Engineer: The target is a protein from prophage PssSM-02 of Gammaproteobacteria, possibly a single domain of it. Its sequence is: MKATNTAEFISELNAGVFANQIGHALSEVAAGVVDNKKVGTVTLTFTLKQIADSHQVTVNHKLAYKVPTKRGSRSEDTTLDTPMHVGSGGRLTLFPETPHADQMFSRDEGPIHAKS

The starting binder is a nanobody, with both chains numbered sequentially rather than by an antibody scheme: QVQLVESGGGLVQAGGSLRLSCAASGSTSGIQAMGWYRQAPGKQRELVAAITKRGYAIYADSVKGRFTISRGNAKNTVYLQMNSLSVEDTAVYYCAAAKLKRGSGSSGSLYDYYWGQGTQVTVSS

A model of the two together, with the target as the first chain:
Amino acid sequence: MKATNTAEFISELNAGVFANQIGHALSEVAAGVVDNKKVGTVTLTFTLKQIADSHQVTVNHKLAYKVPTKRGSRSEDTTLDTPMHVGSGGRLTLFPETPHADQMFSRDEGPIHAKS
Amino acid sequence: QVQLVESGGGLVQAGGSLRLSCAASGSTSGIQAMGWYRQAPGKQRELVAAITKRGYAIYADSVKGRFTISRGNAKNTVYLQMNSLSVEDTAVYYCAAAKLKRGSGSSGSLYDYYWGQGTQVTVSS
Repeated sequence: MKATNTAEFISELNAGVFANQIGHALSEVAAGVVDNKKVGTVTLTFTLKQIADSHQVTVNHKLAYKVPTKRGSRSEDTTLDTPMHVGSGGRLTLFPETPHADQMFSRDEGPIHAKS
Repeated sequence: QVQLVESGGGLVQAGGSLRLSCAASGSTSGIQAMGWYRQAPGKQRELVAAITKRGYAIYADSVKGRFTISRGNAKNTVYLQMNSLSVEDTAVYYCAAAKLKRGSGSSGSLYDYYWGQGTQVTVSS
């Protein structure tokens, strides 16, 4: 049983945009911490909800960060949804790793009969 | 509907290289990622590599360092560069796409997944 690959998971959210946002936030916070000798934070929150009885979940991903400034701090947050496939053992992936025929479409075959 | 057409398969000696190509056509708006599956005789079809439309690539452990997925200049085109091939890489290779589809009613968006007809890669010793 393999757990979710964290690096791949982060990179797959919102087609890679979330990973870029995390990088930006970390750099802003780090610069503010050094410039002002104050604590900053970066917080990631993931909330999962099943999509219509499918084997996919909506991953609501929130990035919140607090950049210290000379006079106090500046807070930013963003939130977005990305669907993800739920595989064996709860492993989250963009594509099914071992797909069954009924999980994918073929150009020439259309939807495939369920396996008996 | 999305149509996926693979090319570039063939016979190659172990240690050799091949480059697979795939083009998506039809209703391609909403494709968020493309990738490659493979299926060896007697085995389950498995994901080999995928790349998001912003260029993030992932790989199965068995191919890391040997295979490279990339996007083509034309939209909805991907390549799989396969180096240092061994007999264990012999399989039918399928191009795949994840297309975002709006769920009905209050349901969120989800992916519809597509794959093509496949192209045979055979690695001889």

Where does it sit?

Analyst: The target's site includes helical residues such as Glu8, Glu12 and Val17, strand residues such as Gln56 and Pro83, and loops around Ala15, Ile51 and Leu94 to Pro99. All structures and binding effects here are computed, not measured, and may be mistaken.

Engineer: Which way does R54L shift affinity?

Analyst: Upward, by prediction. In the binder's CDR2, Arg54 rests against target Ala15 and Val17. Leu54 keeps both, adds target Gly16 and forms a backbone hydrogen bond with Ala15. Leucine probably suits this nonpolar patch better than a charged side chain does, although some contacts elsewhere lapse. This mutant becomes the baseline, the best design so far, on which the next is built.

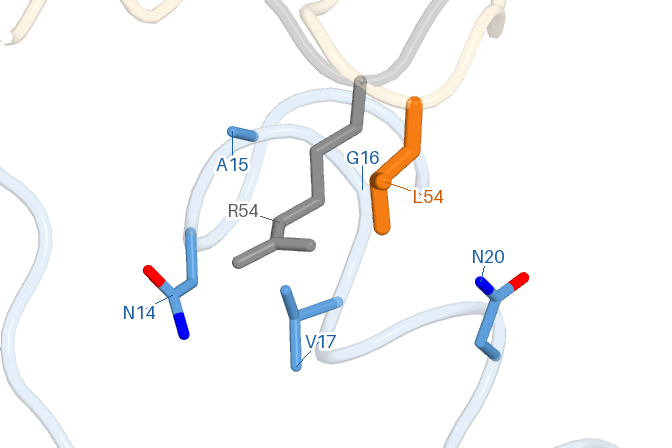
R54L beside target Ala15, Gly16 and Val17, with the old side chain gray, the new one orange and target residues blue. Here and below, any dashes link polar atoms that lie close in one sampled model; the text goes by what most predictions agree on, which may be fewer bonds.

Engineer: Does S107H bind more tightly or more loosely than the baseline?

Analyst: Neither; it is predicted to bind about as well. Ser107 in CDR3 has no lasting contact with the target, and His107 only grazes target Asp81. A salt bridge appears between binder Lys64 and target Glu8, without evident benefit. The baseline stays.

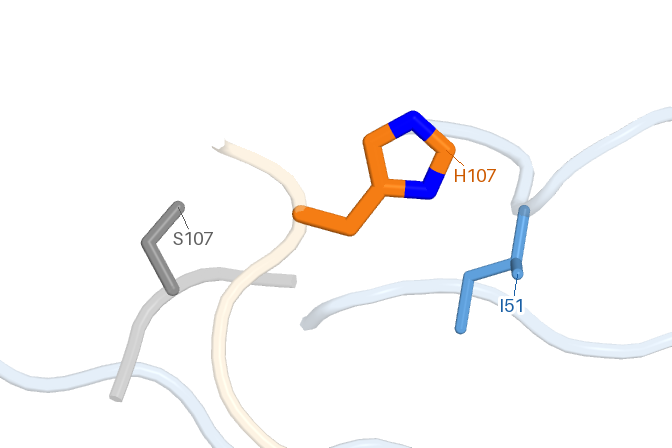
S107H near target Ile51, with the old binder laid onto the new pose.

Engineer: Would G103V be preferred over the baseline?

Analyst: Yes, it is expected to bind better. Gly103 in CDR3 makes no steady contact, whereas Val103 brushes target Ile51 and Ala52. Binder Tyr111 also gains a hydrogen bond to the backbone of target Pro83. Valine may add a little nonpolar contact while restraining a flexible loop. It is carried forward.

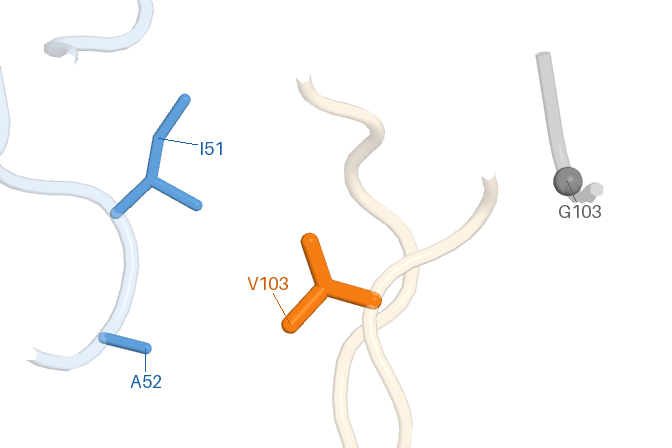
G103V near target Ile51 and Ala52, with the old binder laid onto the new pose.

Engineer: In which direction does I58V/A96R/Y114R move affinity?

Analyst: Predicted affinity rises. Val58 in CDR2 lies against target Glu8, as isoleucine does. In CDR3, Arg96 presses on target Phe95, which alanine scarcely reaches, while Arg114 gives up tyrosine's contact with target Ser106. Framework Arg45 also picks up target Pro99. Fuller cover of Phe95 may help, but no mutation can be credited alone. All three join the baseline.

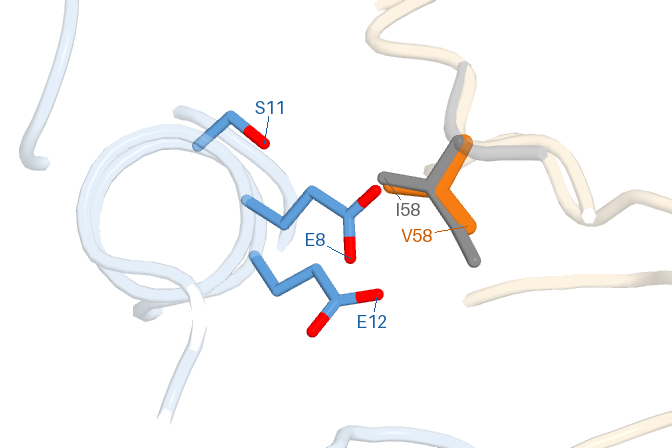
I58V beside target Glu8, Ser11 and Glu12.

Engineer: Is Q32L/V58A/L100Y tighter or looser?

Analyst: Far looser, in the prediction. Leu32 in CDR1 meets target Ala15 and Leu94, where glutamine makes only glancing contact, and binder Ala58 still touches target Glu8. In CDR3, Tyr100 abandons leucine's hold on target Pro83. The pose shifts, and binder Leu54 loses its packing and hydrogen bond with target Ala15. The blame cannot be divided, and none is kept.

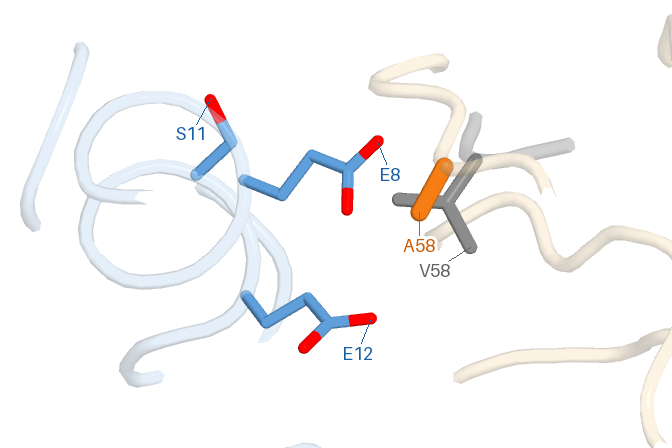
V58A beside target Glu8, Ser11 and Glu12.

Engineer: Would G35Y be favored for engaging the target?

Analyst: No, the baseline is predicted to bind far better. Gly35 in CDR1 lies just within reach of target Phe95. The mutant has no reliable pose, so its contacts are unknown. Presumably a tyrosine ring takes up room that glycine leaves for Phe95.

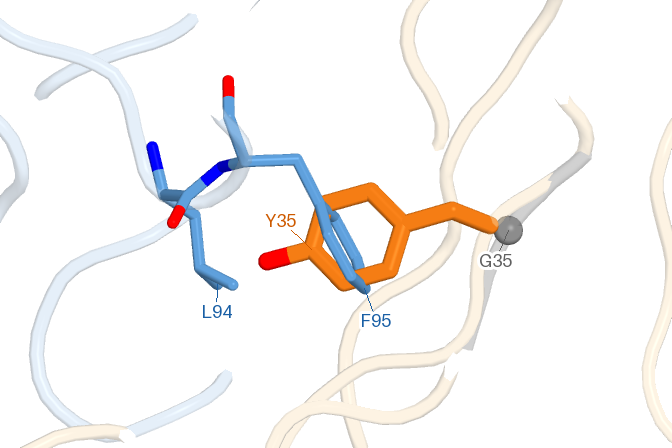
G35Y near target Leu94 and Phe95, laid onto the earlier design's pose.

Engineer: Which way does Y113F send affinity?

Analyst: Downward, as modelled. Tyr113 in CDR3 lies against target Phe95 and Pro96 and hydrogen-bonds to the backbone of Leu94. Phenylalanine touches all three but loses that bond, and binder Tyr111 loses its bond to target Pro83. The hydroxyl appears to matter, so tyrosine stays.

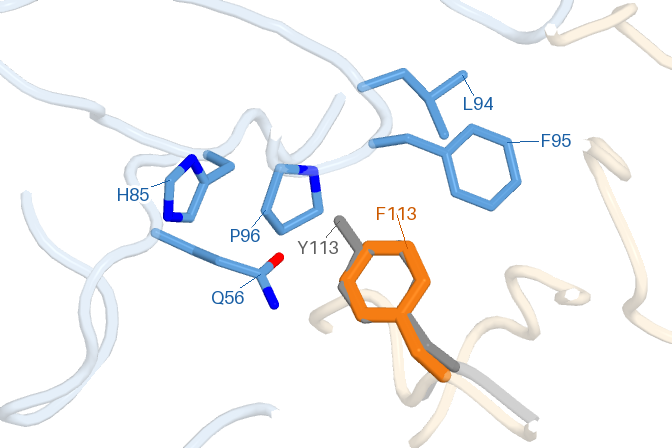
Y113F among target Leu94, Phe95 and Pro96.

Engineer: Does Y59K tighten or loosen binding?

Analyst: Neither; computed affinity is about the same. Tyrosine and lysine at this CDR2 position both merely skim target Glu8. An opposite charge seems to offer little with so slight a contact, and the baseline is unchanged.

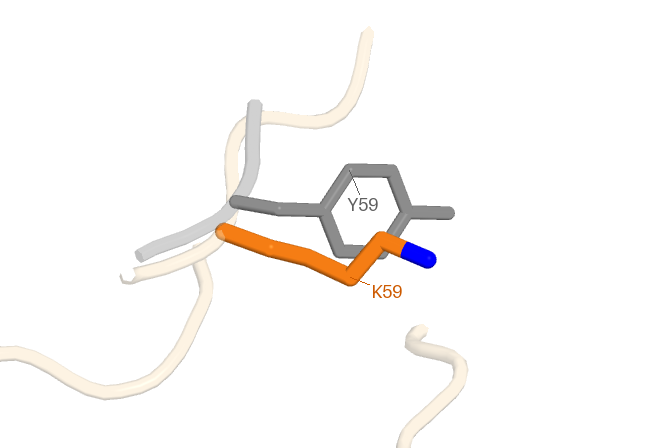
Y59K, with no target residue close enough to be drawn.

Engineer: Would R96Y be preferred?

Analyst: No, its predicted binding is far weaker. Binder Tyr96 touches target Phe95, as arginine does, and adds target Phe105. However, binder Leu47, Thr52 and Trp115 lose their packing against target Glu97, Glu12 and Pro99, respectively. A rigid ring may fit poorly where a flexible chain can adapt. Arg96 remains.

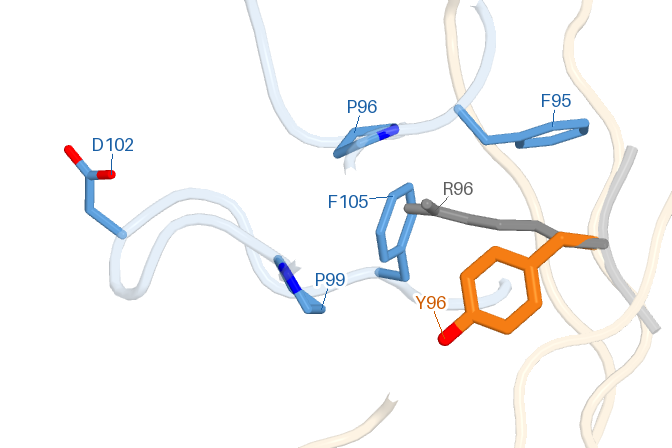
R96Y near target Phe95, Pro99 and Phe105.

Engineer: Where does G35N/A98L/Y113V take affinity?

Analyst: Steeply downward, by prediction, with no dependable pose. In the baseline, binder Gly35, Ala98 and Tyr113 all border target Phe95. Enlarging the first two could crowd it, while valine removes a ring and its hydrogen bond to target Leu94. These effects cannot be separated, and the set is dropped.

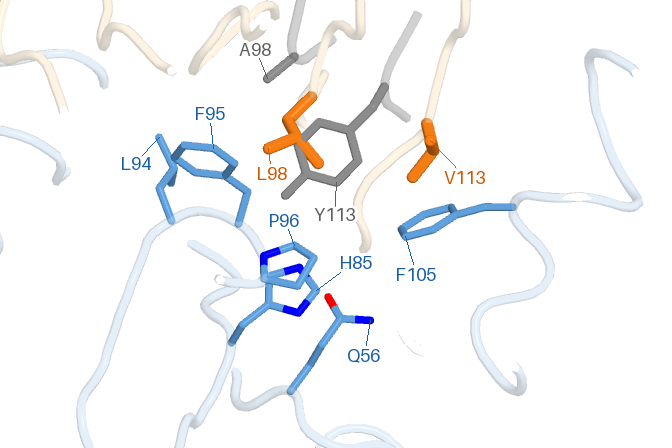
Y113V and A98L near target Leu94, Phe95 and Pro96.

Engineer: Does T52V/L54F/Y111T hold the target more tightly or more loosely?

Analyst: Much more loosely, as computed. In CDR2, Val52 keeps threonine's packing but lacks its hydrogen bond to the backbone of target Ala15, while Phe54 reproduces leucine's contacts. In CDR3, Thr111 retains a backbone bond to target Gln56 but loses tyrosine's packing on Gln56, Pro83 and Leu94 and its bond to Pro83. Those losses are plausible causes, though none is isolated. The baseline stands.

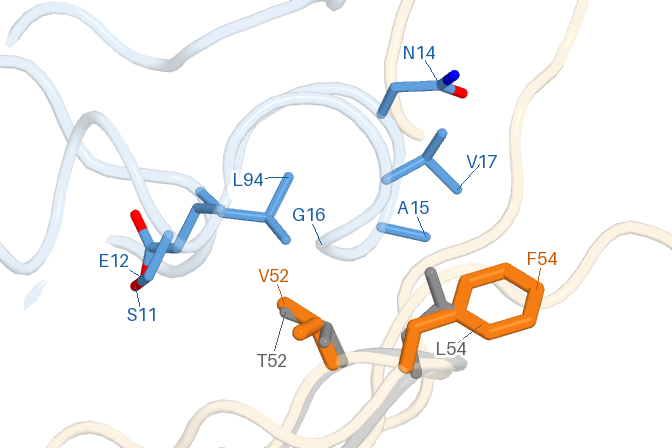
L54F and T52V near target Glu12, Ala15 and Val17.

Engineer: Would Y113L be chosen over the baseline?

Analyst: No, it is expected to bind far less well. Binder Leu113 keeps target Phe95 and Pro96 and adds His85, but loses the hydrogen bond to Leu94. Binder Ala33 also slips off Leu94, and binder Tyr111 loses its bond to target Pro83. Since phenylalanine costs less, the ring probably contributes as well as the hydroxyl.

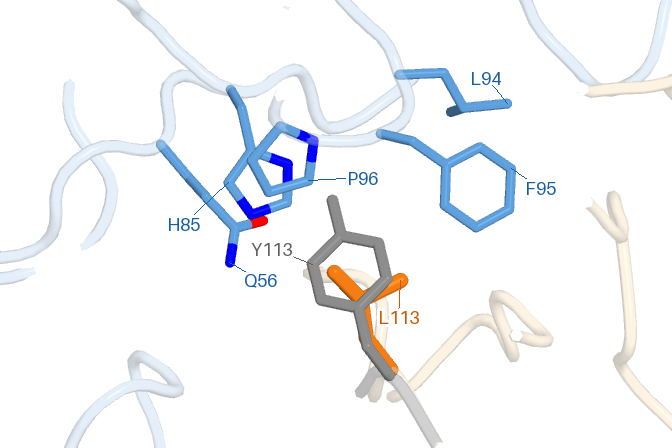
Y113L among target His85, Leu94, Phe95 and Pro96.

Engineer: How does T52D/A98K/L110P shift affinity?

Analyst: Predicted affinity falls sharply, and no trustworthy pose emerges. The mutations put charges where binder Thr52 meets target Glu12 and Ala15 and where binder Ala98 meets target Phe95. Proline replaces binder Leu110, which rests on target Ile51. Repulsion, a buried charge or a distorted loop could each contribute. None is retained.

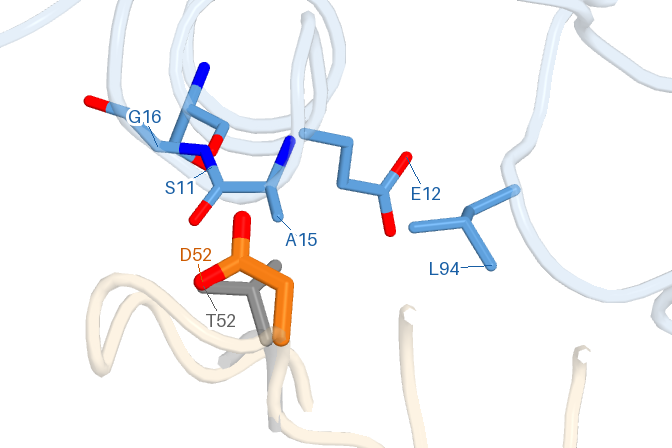
T52D near target Glu12 and Ala15, laid onto the earlier design's pose.

Engineer: Is L54R/R96A/A98D a tighter or looser binder?

Analyst: Far looser, by prediction, and its pose is too uncertain to read. Two mutations restore starting residues, giving up binder Leu54 at target Ala15 and binder Arg96 at target Phe95. The third places an acid beside that same ring. Any could share the blame, and the baseline holds.

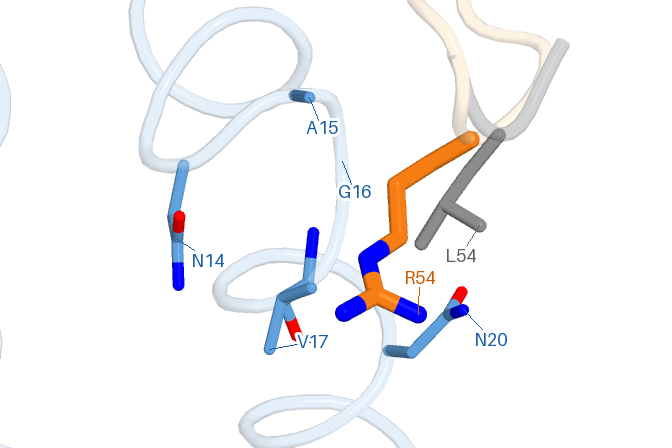
L54R near target Ala15, Gly16 and Val17, laid onto the earlier design's pose.

Engineer: Would T52Y be preferable?

Analyst: No, modelled binding is much weaker. Binder Tyr52 hydrogen-bonds to target Glu12 and reaches Leu94, but gives up threonine's bond to Ala15. Neighboring Leu54 loses its own bond to Ala15 and its contact with target Val17, and binder Tyr56 leaves target Gly16. The bulky ring probably pries CDR2 away, so threonine stays.

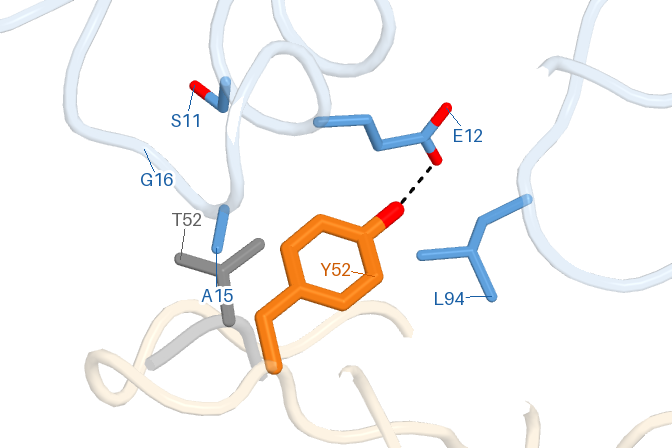
T52Y near target Glu12, Ala15 and Leu94.

Engineer: Does G35L move affinity up or down?

Analyst: Far down, in the prediction. Binder Leu35 contacts target Phe95 more fully than glycine does, but the pose shifts and framework Tyr37 and Leu47 both lose that ring. As with tyrosine here, a side chain seems to fill space that Phe95 needs. Glycine is kept.

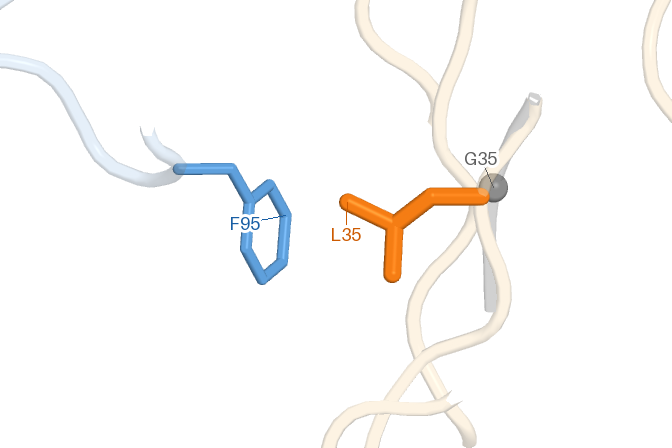
G35L beside target Phe95, with the old binder laid onto the new pose.

Engineer: Does A98D alone bind more tightly or more loosely?

Analyst: It is predicted to bind far more loosely. Binder Ala98 sits against target Phe95, whereas aspartate hardly touches it. Binder Tyr37 loses Phe95 too, and binder Ala33 loses target Leu94. A carboxylate is probably costly to bury in this nonpolar pocket. The mutation is left out.

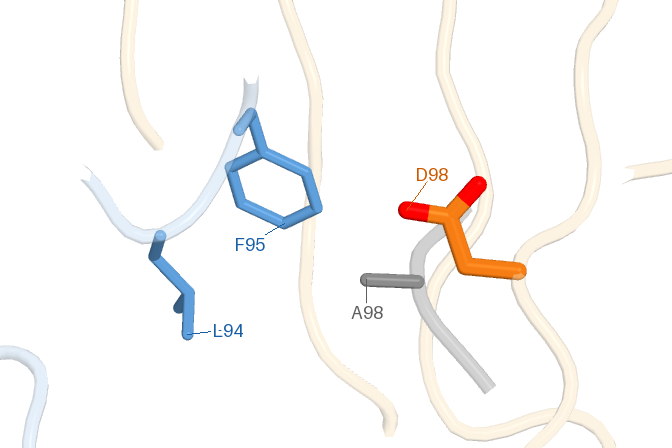
A98D beside target Leu94 and Phe95.

Engineer: Would A97L be preferred over the baseline?

Analyst: No; neither is predicted to bind better. Alanine and leucine at this CDR3 position both only graze target Phe95, though the mutant loses binder Arg45's contact with target Pro99. The side chain may point away from the pocket, which would explain the tolerance. Alanine stays.

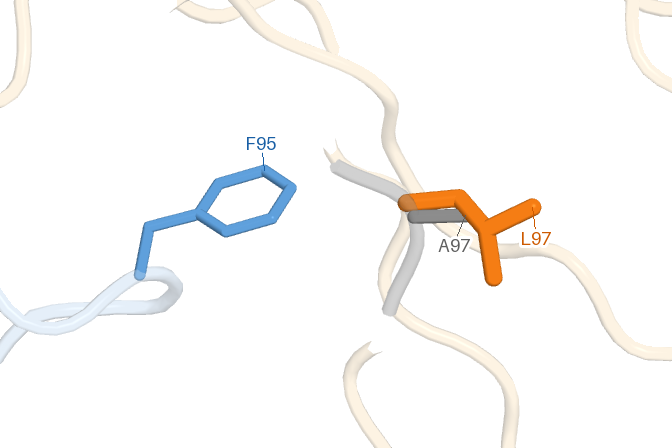
A97L near target Phe95.

Engineer: Which design ranks best overall?

Analyst: The one carrying R54L/I58V/A96R/G103V/Y114R. It is predicted to bind far better than the start, with a confidently modelled interface. Its sequence is: QVQLVESGGGLVQAGGSLRLSCAASGSTSGIQAMGWYRQAPGKQRELVAAITKLGYAVYADSVKGRFTISRGNAKNTVYLQMNSLSVEDTAVYYCRAAKLKRVSGSSGSLYDYRWGQGTQVTVSS

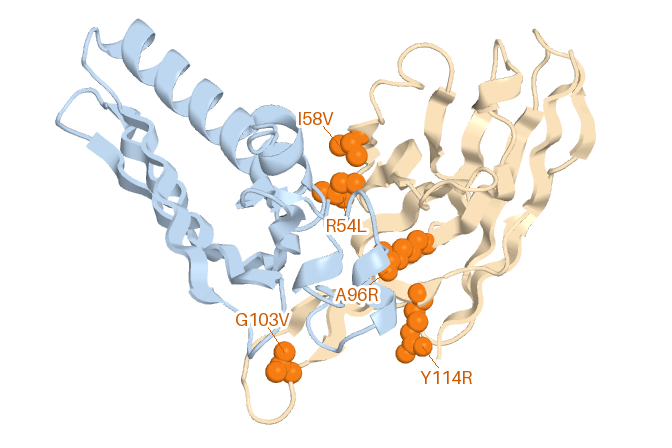
The whole final complex, with the target pale blue, the binder pale orange and side chains that differ from the start as orange spheres.

Engineer: What does this target want from a binder?

Analyst: The predictions favor a close-fitting pocket for target Phe95, lined by binder Ala33, Tyr37, Leu47, Ala50, Arg96, Ala98 and Tyr113. They favor glycine at binder position 35, a small nonpolar residue at 98 and flexible arginine over tyrosine at 96. At 113, tyrosine supplies both a ring and a hydrogen bond to the target's backbone.

Around target Ala15, they favor the binder's small, hydrogen-bonding Thr52 and nonpolar Leu54. Binder Val103 helps near target Ile51. Binder Leu100 and Tyr111 cover target Pro83 and look worth keeping, though that evidence comes only from combined mutations.

They argue against bulk at binder positions 35 and 52, charge at 98, and removing hydroxyls that bond to the target's backbone. The substitutions at 59, 97 and 107, where contact is faint, leave predicted affinity about the same.